# Designing a minibinder against a DUF1934 domain-containing protein

The target was a DUF1934 domain-containing protein from Clostridioides mangenotii.

Target sequence: MNVNIDISTRQAIGDNEVDFLEVKTLGRIYYKKDGVYIVYKEVEDEMEVTNTIKILDGSISIKKFGNVESLMTFKEDCLTTTKYKTPQGVILMNIKTNFMSIDFKDDDSVEVNLNYDIEIQDLLSGKNDINIKITKAE

Starting binder sequence: MKKRRLLVPDPEDPRRILAIVVIERPPDGSRPRVTYFFRSGNGIFFVPPRSPSRVASLAALDDDELAEAALERRRRFFRRR

The predicted pose of the binder on its target:
Amino acid sequence: MNVNIDISTRQAIGDNEVDFLEVKTLGRIYYKKDGVYIVYKEVEDEMEVTNTIKILDGSISIKKFGNVESLMTFKEDCLTTTKYKTPQGVILMNIKTNFMSIDFKDDDSVEVNLNYDIEIQDLLSGKNDINIKITKAE
Amino acid sequence: MKKRRLLVPDPEDPRRILAIVVIERPPDGSRPRVTYFFRSGNGIFFVPPRSPSRVASLAALDDDELAEAALERRRRFFRRR
Repeated sequence: MNVNIDISTRQAIGDNEVDFLEVKTLGRIYYKKDGVYIVYKEVEDEMEVTNTIKILDGSISIKKFGNVESLMTFKEDCLTTTKYKTPQGVILMNIKTNFMSIDFKDDDSVEVNLNYDIEIQDLLSGKNDINIKITKAE
Repeated sequence: MKKRRLLVPDPEDPRRILAIVVIERPPDGSRPRVTYFFRSGNGIFFVPPRSPSRVASLAALDDDELAEAALERRRRFFRRR
């Protein structure tokens, strides 16, 4: 099923910087037995990346695949850890999900809100607020 | 450990950060480390798979020079696709 995907992010990186990003794109939604999958592609600076948002009972994951690969997993009030393998060793990414809401609305739209802290070892920390709106495309 | 962090805005949209550079200077005077984080789409940053070269010269750059170097490295990384 084709959908419009509107993603708004607010990020505080380090101590004081605030970053806003809004992405509007087309994608597909799949209702499977184990959960809901939203898939969309993005092309930026000649990079093509497929994003999969997976909504399960009690968790959300966002996976990027293609020219870059990443996985972020969100579970409310949980710390989740992802490992990045680099030529210099393994870098740990810790995500603490402070708030997560998933709203499946009567008009078949889906709205997700995530508030989380991210820490990449002792190199980078940030606070993030993400709103995702999925609506039927015509 | 002394850390210098530079947020590198998108030249085409200054409200948007495309790269983050972290320079770490060990207290023992050993070689600095430079780590890049690049934005992918919806604001998720990743560490590129390759260590930066010429770390000493990068650590000596001012903010404008370092920002330009980071953006050039980001463009080269993605152009190989």

All structures and outcomes described here are computational predictions, and none was measured.

## The binder's first two strands and outlying positions

The first step put valine in place of Arg16, aspartate in place of Glu24 and asparagine in place of Phe78, and the design ranked lower. The binder's loop residue Arg16 had lain against target Leu21 and formed a salt bridge with target Glu44. Its strand residue Glu24 had touched target Leu123, and its helical Phe78 had rested on target Met47 and Val68. The variant could not be placed reliably, and no one mutation could be blamed.

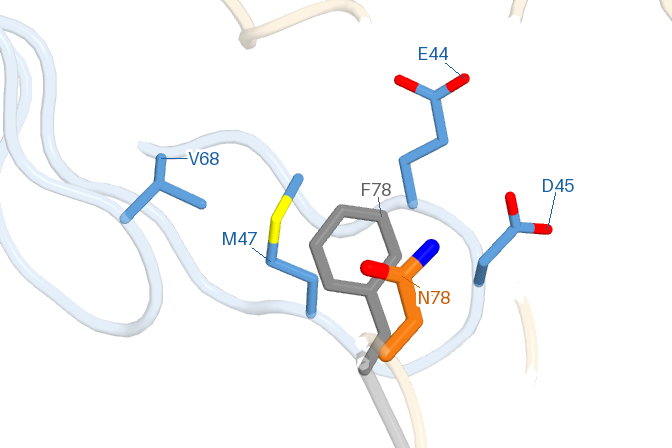
Asparagine in place of Phe78, laid onto the earlier pose near target Asp45, Met47 and Val68, with the old side chain gray, the new one orange and target residues blue. The close-ups each come from a single predicted structure, whose polar contacts are dashed; a bond that most other predictions lack is treated as absent in the text.

With proline in place of Leu7, alanine in place of Gly43 and arginine in place of Ser57, the modelled interface improved. In the binder's first strand, Pro7 kept leucine's contact with target Glu17 but not with Ile13. Ala43 only grazed the target, and helical position 57 had no lasting contact before or after. The pose shifted, and binder Arg15 gained a backbone hydrogen bond with target Phe20, though other contacts were lost. Credit could not be divided, and all three mutations were carried forward.

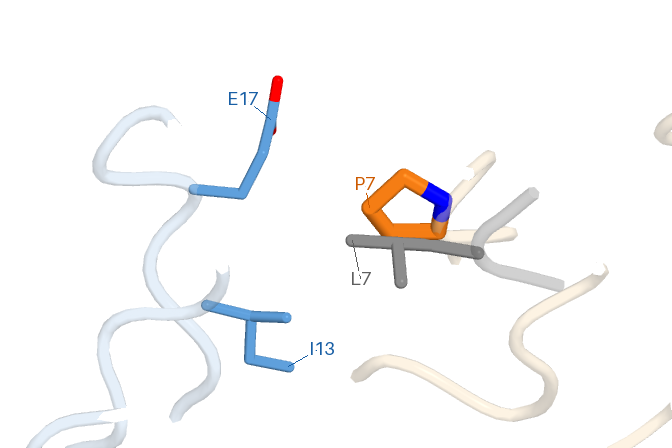
Proline in place of Leu7, with target Ile13 and Glu17.

## The binder's third and fourth strands and the loop around position 17

Leucine in place of Ser40 was strongly disfavored by the calculation. From the binder's third strand, serine had hydrogen-bonded to target Asp45 and the backbone of target Glu44. No dependable pose emerged with leucine, which lacks a hydroxyl and was probably too bulky for this polar spot.

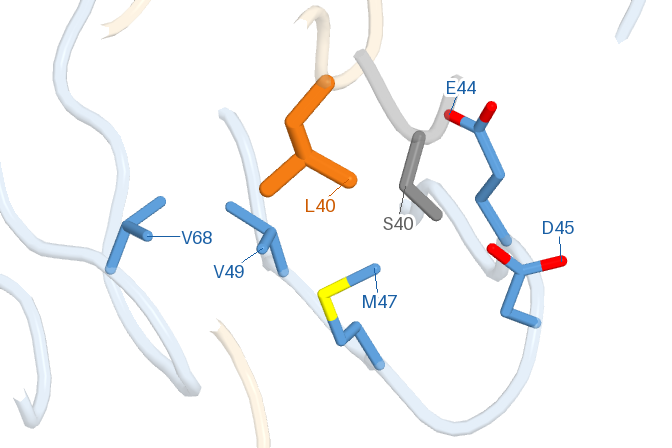
Leucine in place of Ser40, near target Glu44, Asp45 and Met47.

The next step, leucine in place of Ile17, left the ranking essentially unchanged and was not kept. Both versions of this binder loop residue leaned on target Asp19 and hydrogen-bonded to it through the backbone. Leucine also reached target Val18, to no evident benefit.

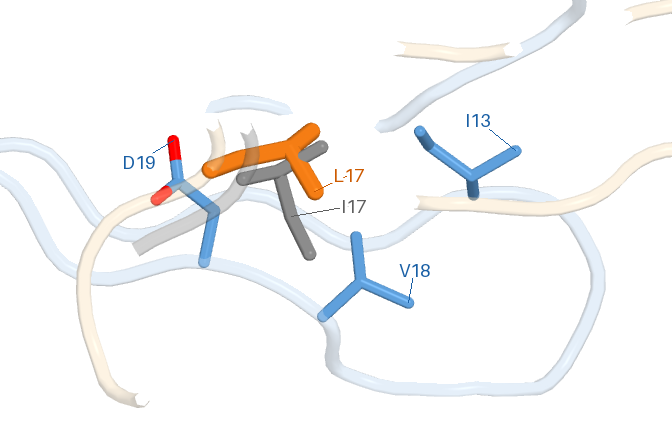
Leucine in place of Ile17, with target Ile13, Val18 and Asp19.

Methionine in place of Phe46 was computed to be highly unfavorable. On the binder's fourth strand, the ring had covered target Thr86, Gln88, Gly89, Val90 and Ile91. The variant's placement was uncertain, suggesting that a flexible chain, even a hydrophobic one, substituted poorly for a broad, flat ring.

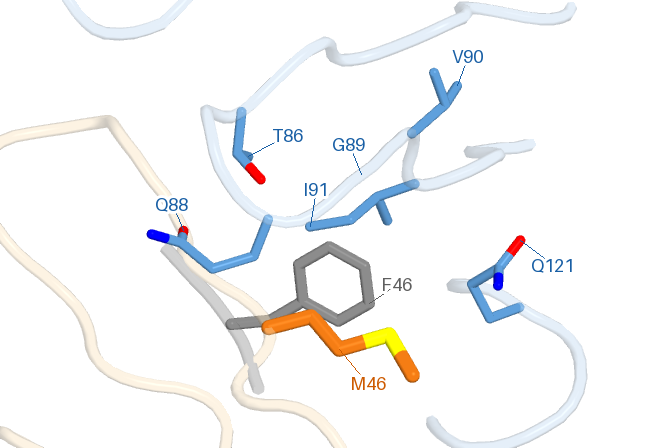
Methionine in place of Phe46, laid onto the earlier pose beside target Thr86 and Gln88 through Ile91.

With alanine in place of Arg39, the design was expected to be a much weaker binder. Arginine had reached from the binder's third strand to hydrogen-bond with target Gln11 and form a salt bridge with target Asp19. A methyl group can do neither, which likely explained why the model found no convincing pose.

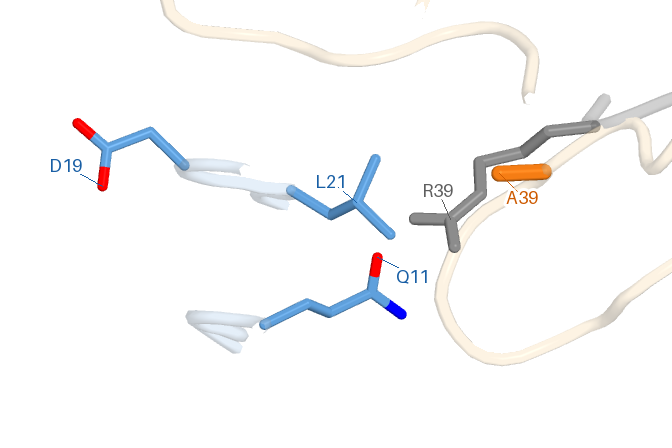
Alanine in place of Arg39, with target Gln11, Asp19 and Leu21.

Threonine in place of Ile17 ranked lower than the best design so far, and the complex could not be modelled with confidence. Threonine could in principle keep the backbone hydrogen bond to target Asp19. Since leucine had been tolerated, the likelier problem was a smaller, more polar side chain with less surface to pack.

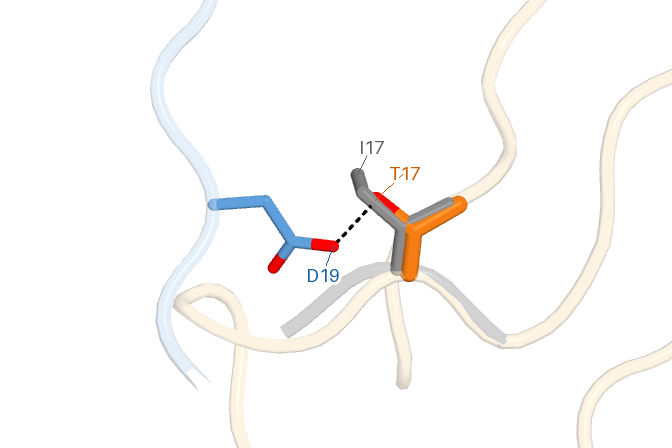
Threonine in place of Ile17, beside target Asp19.

## Around the binder's position 42 loop and its C-terminal end

When serine was put in place of Asn42, the modelled interface improved greatly. In the loop between the binder's third and fourth strands, asparagine had hydrogen-bonded to target Glu42 through both backbone and side chain. Serine did the same and also bonded to target Lys64, so its compact hydroxyl may have fitted better between the opposite charges. Elsewhere, binder Arg16 gained a salt bridge with target Asp19, and binder Val22 regained contact with target Leu123. This became the best design so far.

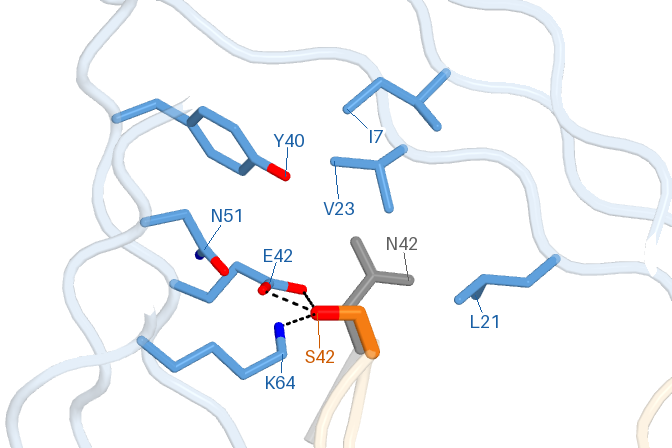
Serine in place of Asn42, with target Tyr40, Glu42, Asn51 and Lys64.

Glutamine in place of Arg81 made no real difference to the ranking. At the binder's C-terminus, arginine had held no persistent contact in the best design so far, while glutamine lay against target Met47. A contact at a presumably mobile chain end seemed to count for little, and arginine stayed.

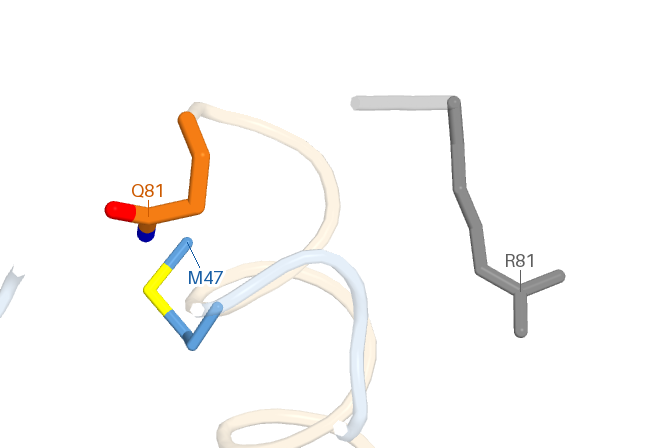
Glutamine in place of Arg81 near target Met47, with the old binder laid onto the new pose.

The following step combined alanine in place of Ser40, glutamine in place of Phe46 and glutamate in place of Asp64, and the modelled interface deteriorated. Binder Ala40 lost the hydrogen bonds to target Glu44 and Asp45, and binder Gln46 retained only target Ile91 from the patch the ring had covered. Helical position 64 stayed out of regular contact. Binder Arg16 also switched its salt bridge from target Asp19 to Glu44. Either of the first two mutations could have been responsible, and the contacts did not explain why this variant suffered less than the one with methionine at 46.

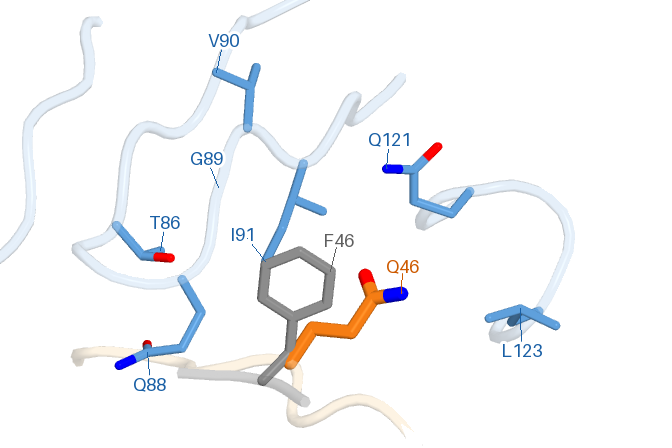
Glutamine in place of Phe46, with target Thr86, Gln88, Gly89 and Ile91.

Valine in place of Ala43 ranked far lower. At the start of the binder's fourth strand, alanine had only brushed target Val49, Lys64, Val68 and Tyr84. Valine yielded no trustworthy pose, so those light contacts probably did not mean there was room for a branched side chain.

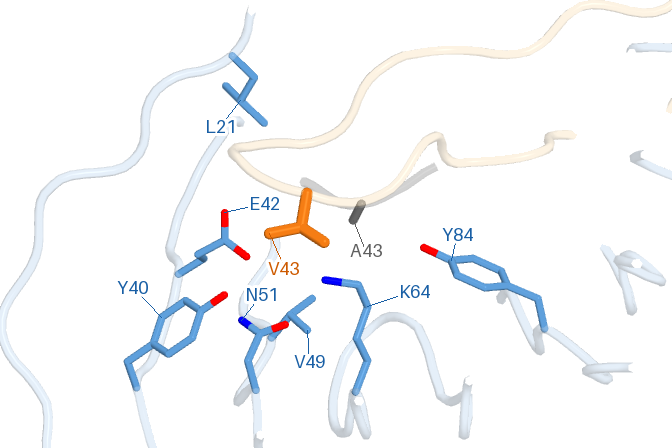
Valine in place of Ala43, laid onto the earlier pose near target Val49, Lys64 and Tyr84.

Isoleucine in place of Val22, leucine in place of Ser42 and lysine in place of Arg74 were together strongly disfavored. Binder Leu42 nestled against target Ile7, Leu21, Val23 and Glu42, but gave up the side-chain hydrogen bonds to target Glu42 and Lys64. In the binder's second strand, Ile22 touched target Leu123 but no longer Leu124, while helical Lys74 kept the salt bridge with target Asp45. Putting a nonpolar group beside charged residues was a plausible cause, although the step did not isolate it.

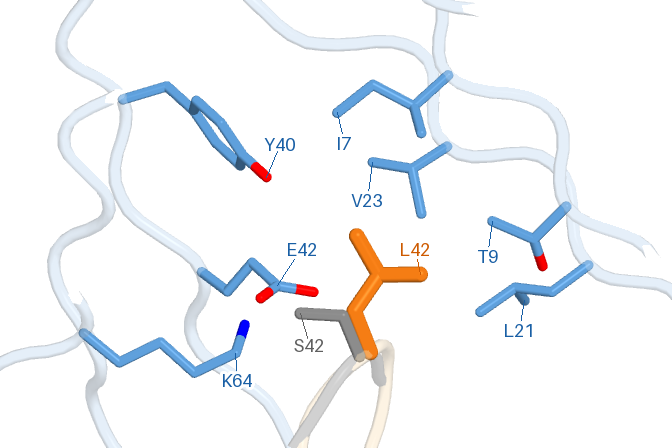
Leucine in place of Ser42, among target Ile7, Leu21, Val23, Glu42 and Lys64.

## The binder's second and third strands

With lysine in place of Arg39, the design was expected to be a stronger binder, and the mutation was carried forward. Lysine preserved the hydrogen bond to target Gln11 and the salt bridge with target Asp19. Binder Ile17 gained contact with target Ile13, while binder Val22 lost target Leu123 and Leu124. Together with the alanine result, this suggested a need for a long, positive side chain, but the contacts did not show why lysine outranked arginine.

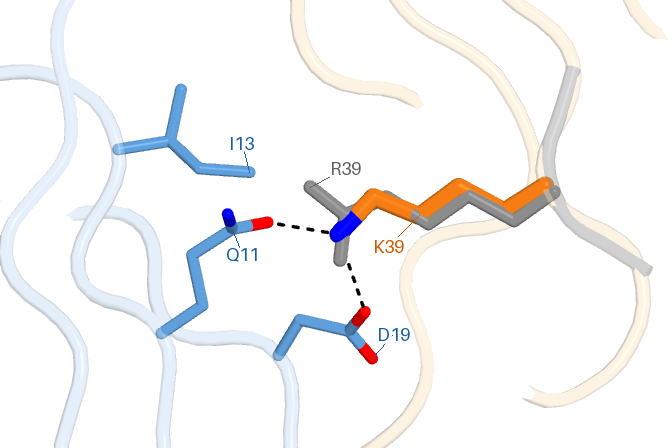
Lysine in place of Arg39, with target Gln11, Ile13 and Asp19.

The modelled interface deteriorated sharply with isoleucine in place of Glu24. Glutamate had rested on target Leu123 from the binder's second strand, whereas isoleucine scarcely reached it. The pose moved, and binder Phe45 lost contact with target Asn67. Reach may have mattered more than hydrophobicity here, which would also fit the shorter aspartate tried earlier among other mutations.

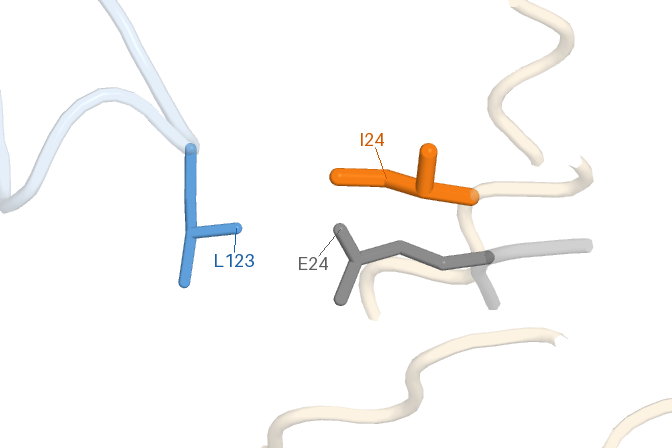
Isoleucine in place of Glu24, beside target Leu123.

Phenylalanine in place of Ile20 was computed to be about neutral and was not adopted. Either side chain, on the binder's second strand, lay against target Ile13 and Leu124. Nearby, binder Val22 and Phe37 gained contacts and binder Ile17 lost its contact with target Ile13. This nonpolar site appeared to accept both shapes.

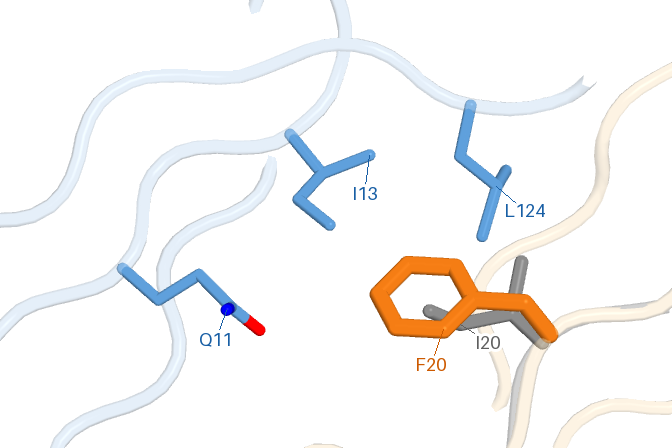
Phenylalanine in place of Ile20, with target Gln11, Ile13 and Leu124.

Tyrosine in place of Phe37 was disfavored by the calculation. From the binder's third strand, phenylalanine had sat against target Ile120, Leu123 and Leu124, but tyrosine kept only Leu123. Binder Ile17, Ile20 and Thr35 lost contacts too. The added hydroxyl probably suited this hydrophobic cluster poorly and displaced the ring.

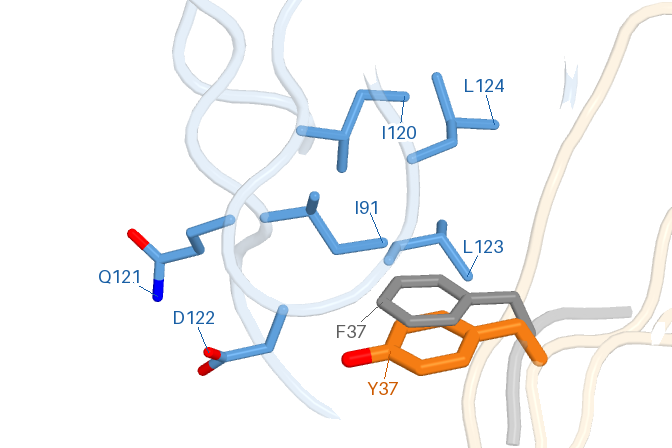
Tyrosine in place of Phe37, with target Ile120, Leu123 and Leu124.

## The interface as a whole

The best design overall carried Pro7, Lys39, Ser42, Ala43 and Arg57. It ranked far higher than the starting binder, and its interface was predicted with confidence.

Final binder sequence: MKKRRLPVPDPEDPRRILAIVVIERPPDGSRPRVTYFFKSGSAIFFVPPRSPSRVARLAALDDDELAEAALERRRRFFRRR

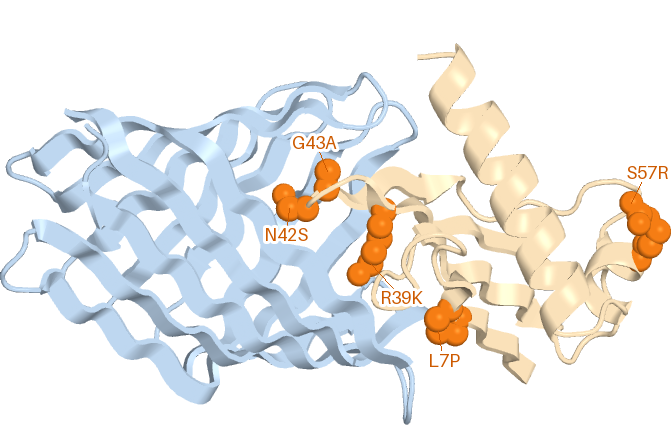
The whole final complex, with the target pale blue, the binder pale orange and side chains that differ from the start as orange spheres.

On the target's polar surface, the predictions favored side chains matched in size and charge. These were serine at binder position 42 between target Glu42 and Lys64, serine at 40 beside target Glu44 and Asp45, and a positive residue at 39, preferably lysine, reaching target Gln11 and Asp19.

For packing, they favored phenylalanine at binder position 37 against target Ile120, Leu123 and Leu124, and at 46 over target Gly89 and Ile91. Binder position 17 accepted isoleucine or leucine, position 20 accepted isoleucine or phenylalanine, and position 24 did best with glutamate lying on target Leu123.

The predictions argued against bulk at binder positions 40 and 43, loss of the long charged side chain at 39, threonine at 17, isoleucine at 24, a hydroxyl on the ring at 37 and loss of the ring at 46. Less certainly, they also disfavored trading the hydrogen bonds at 42 for hydrophobic contact.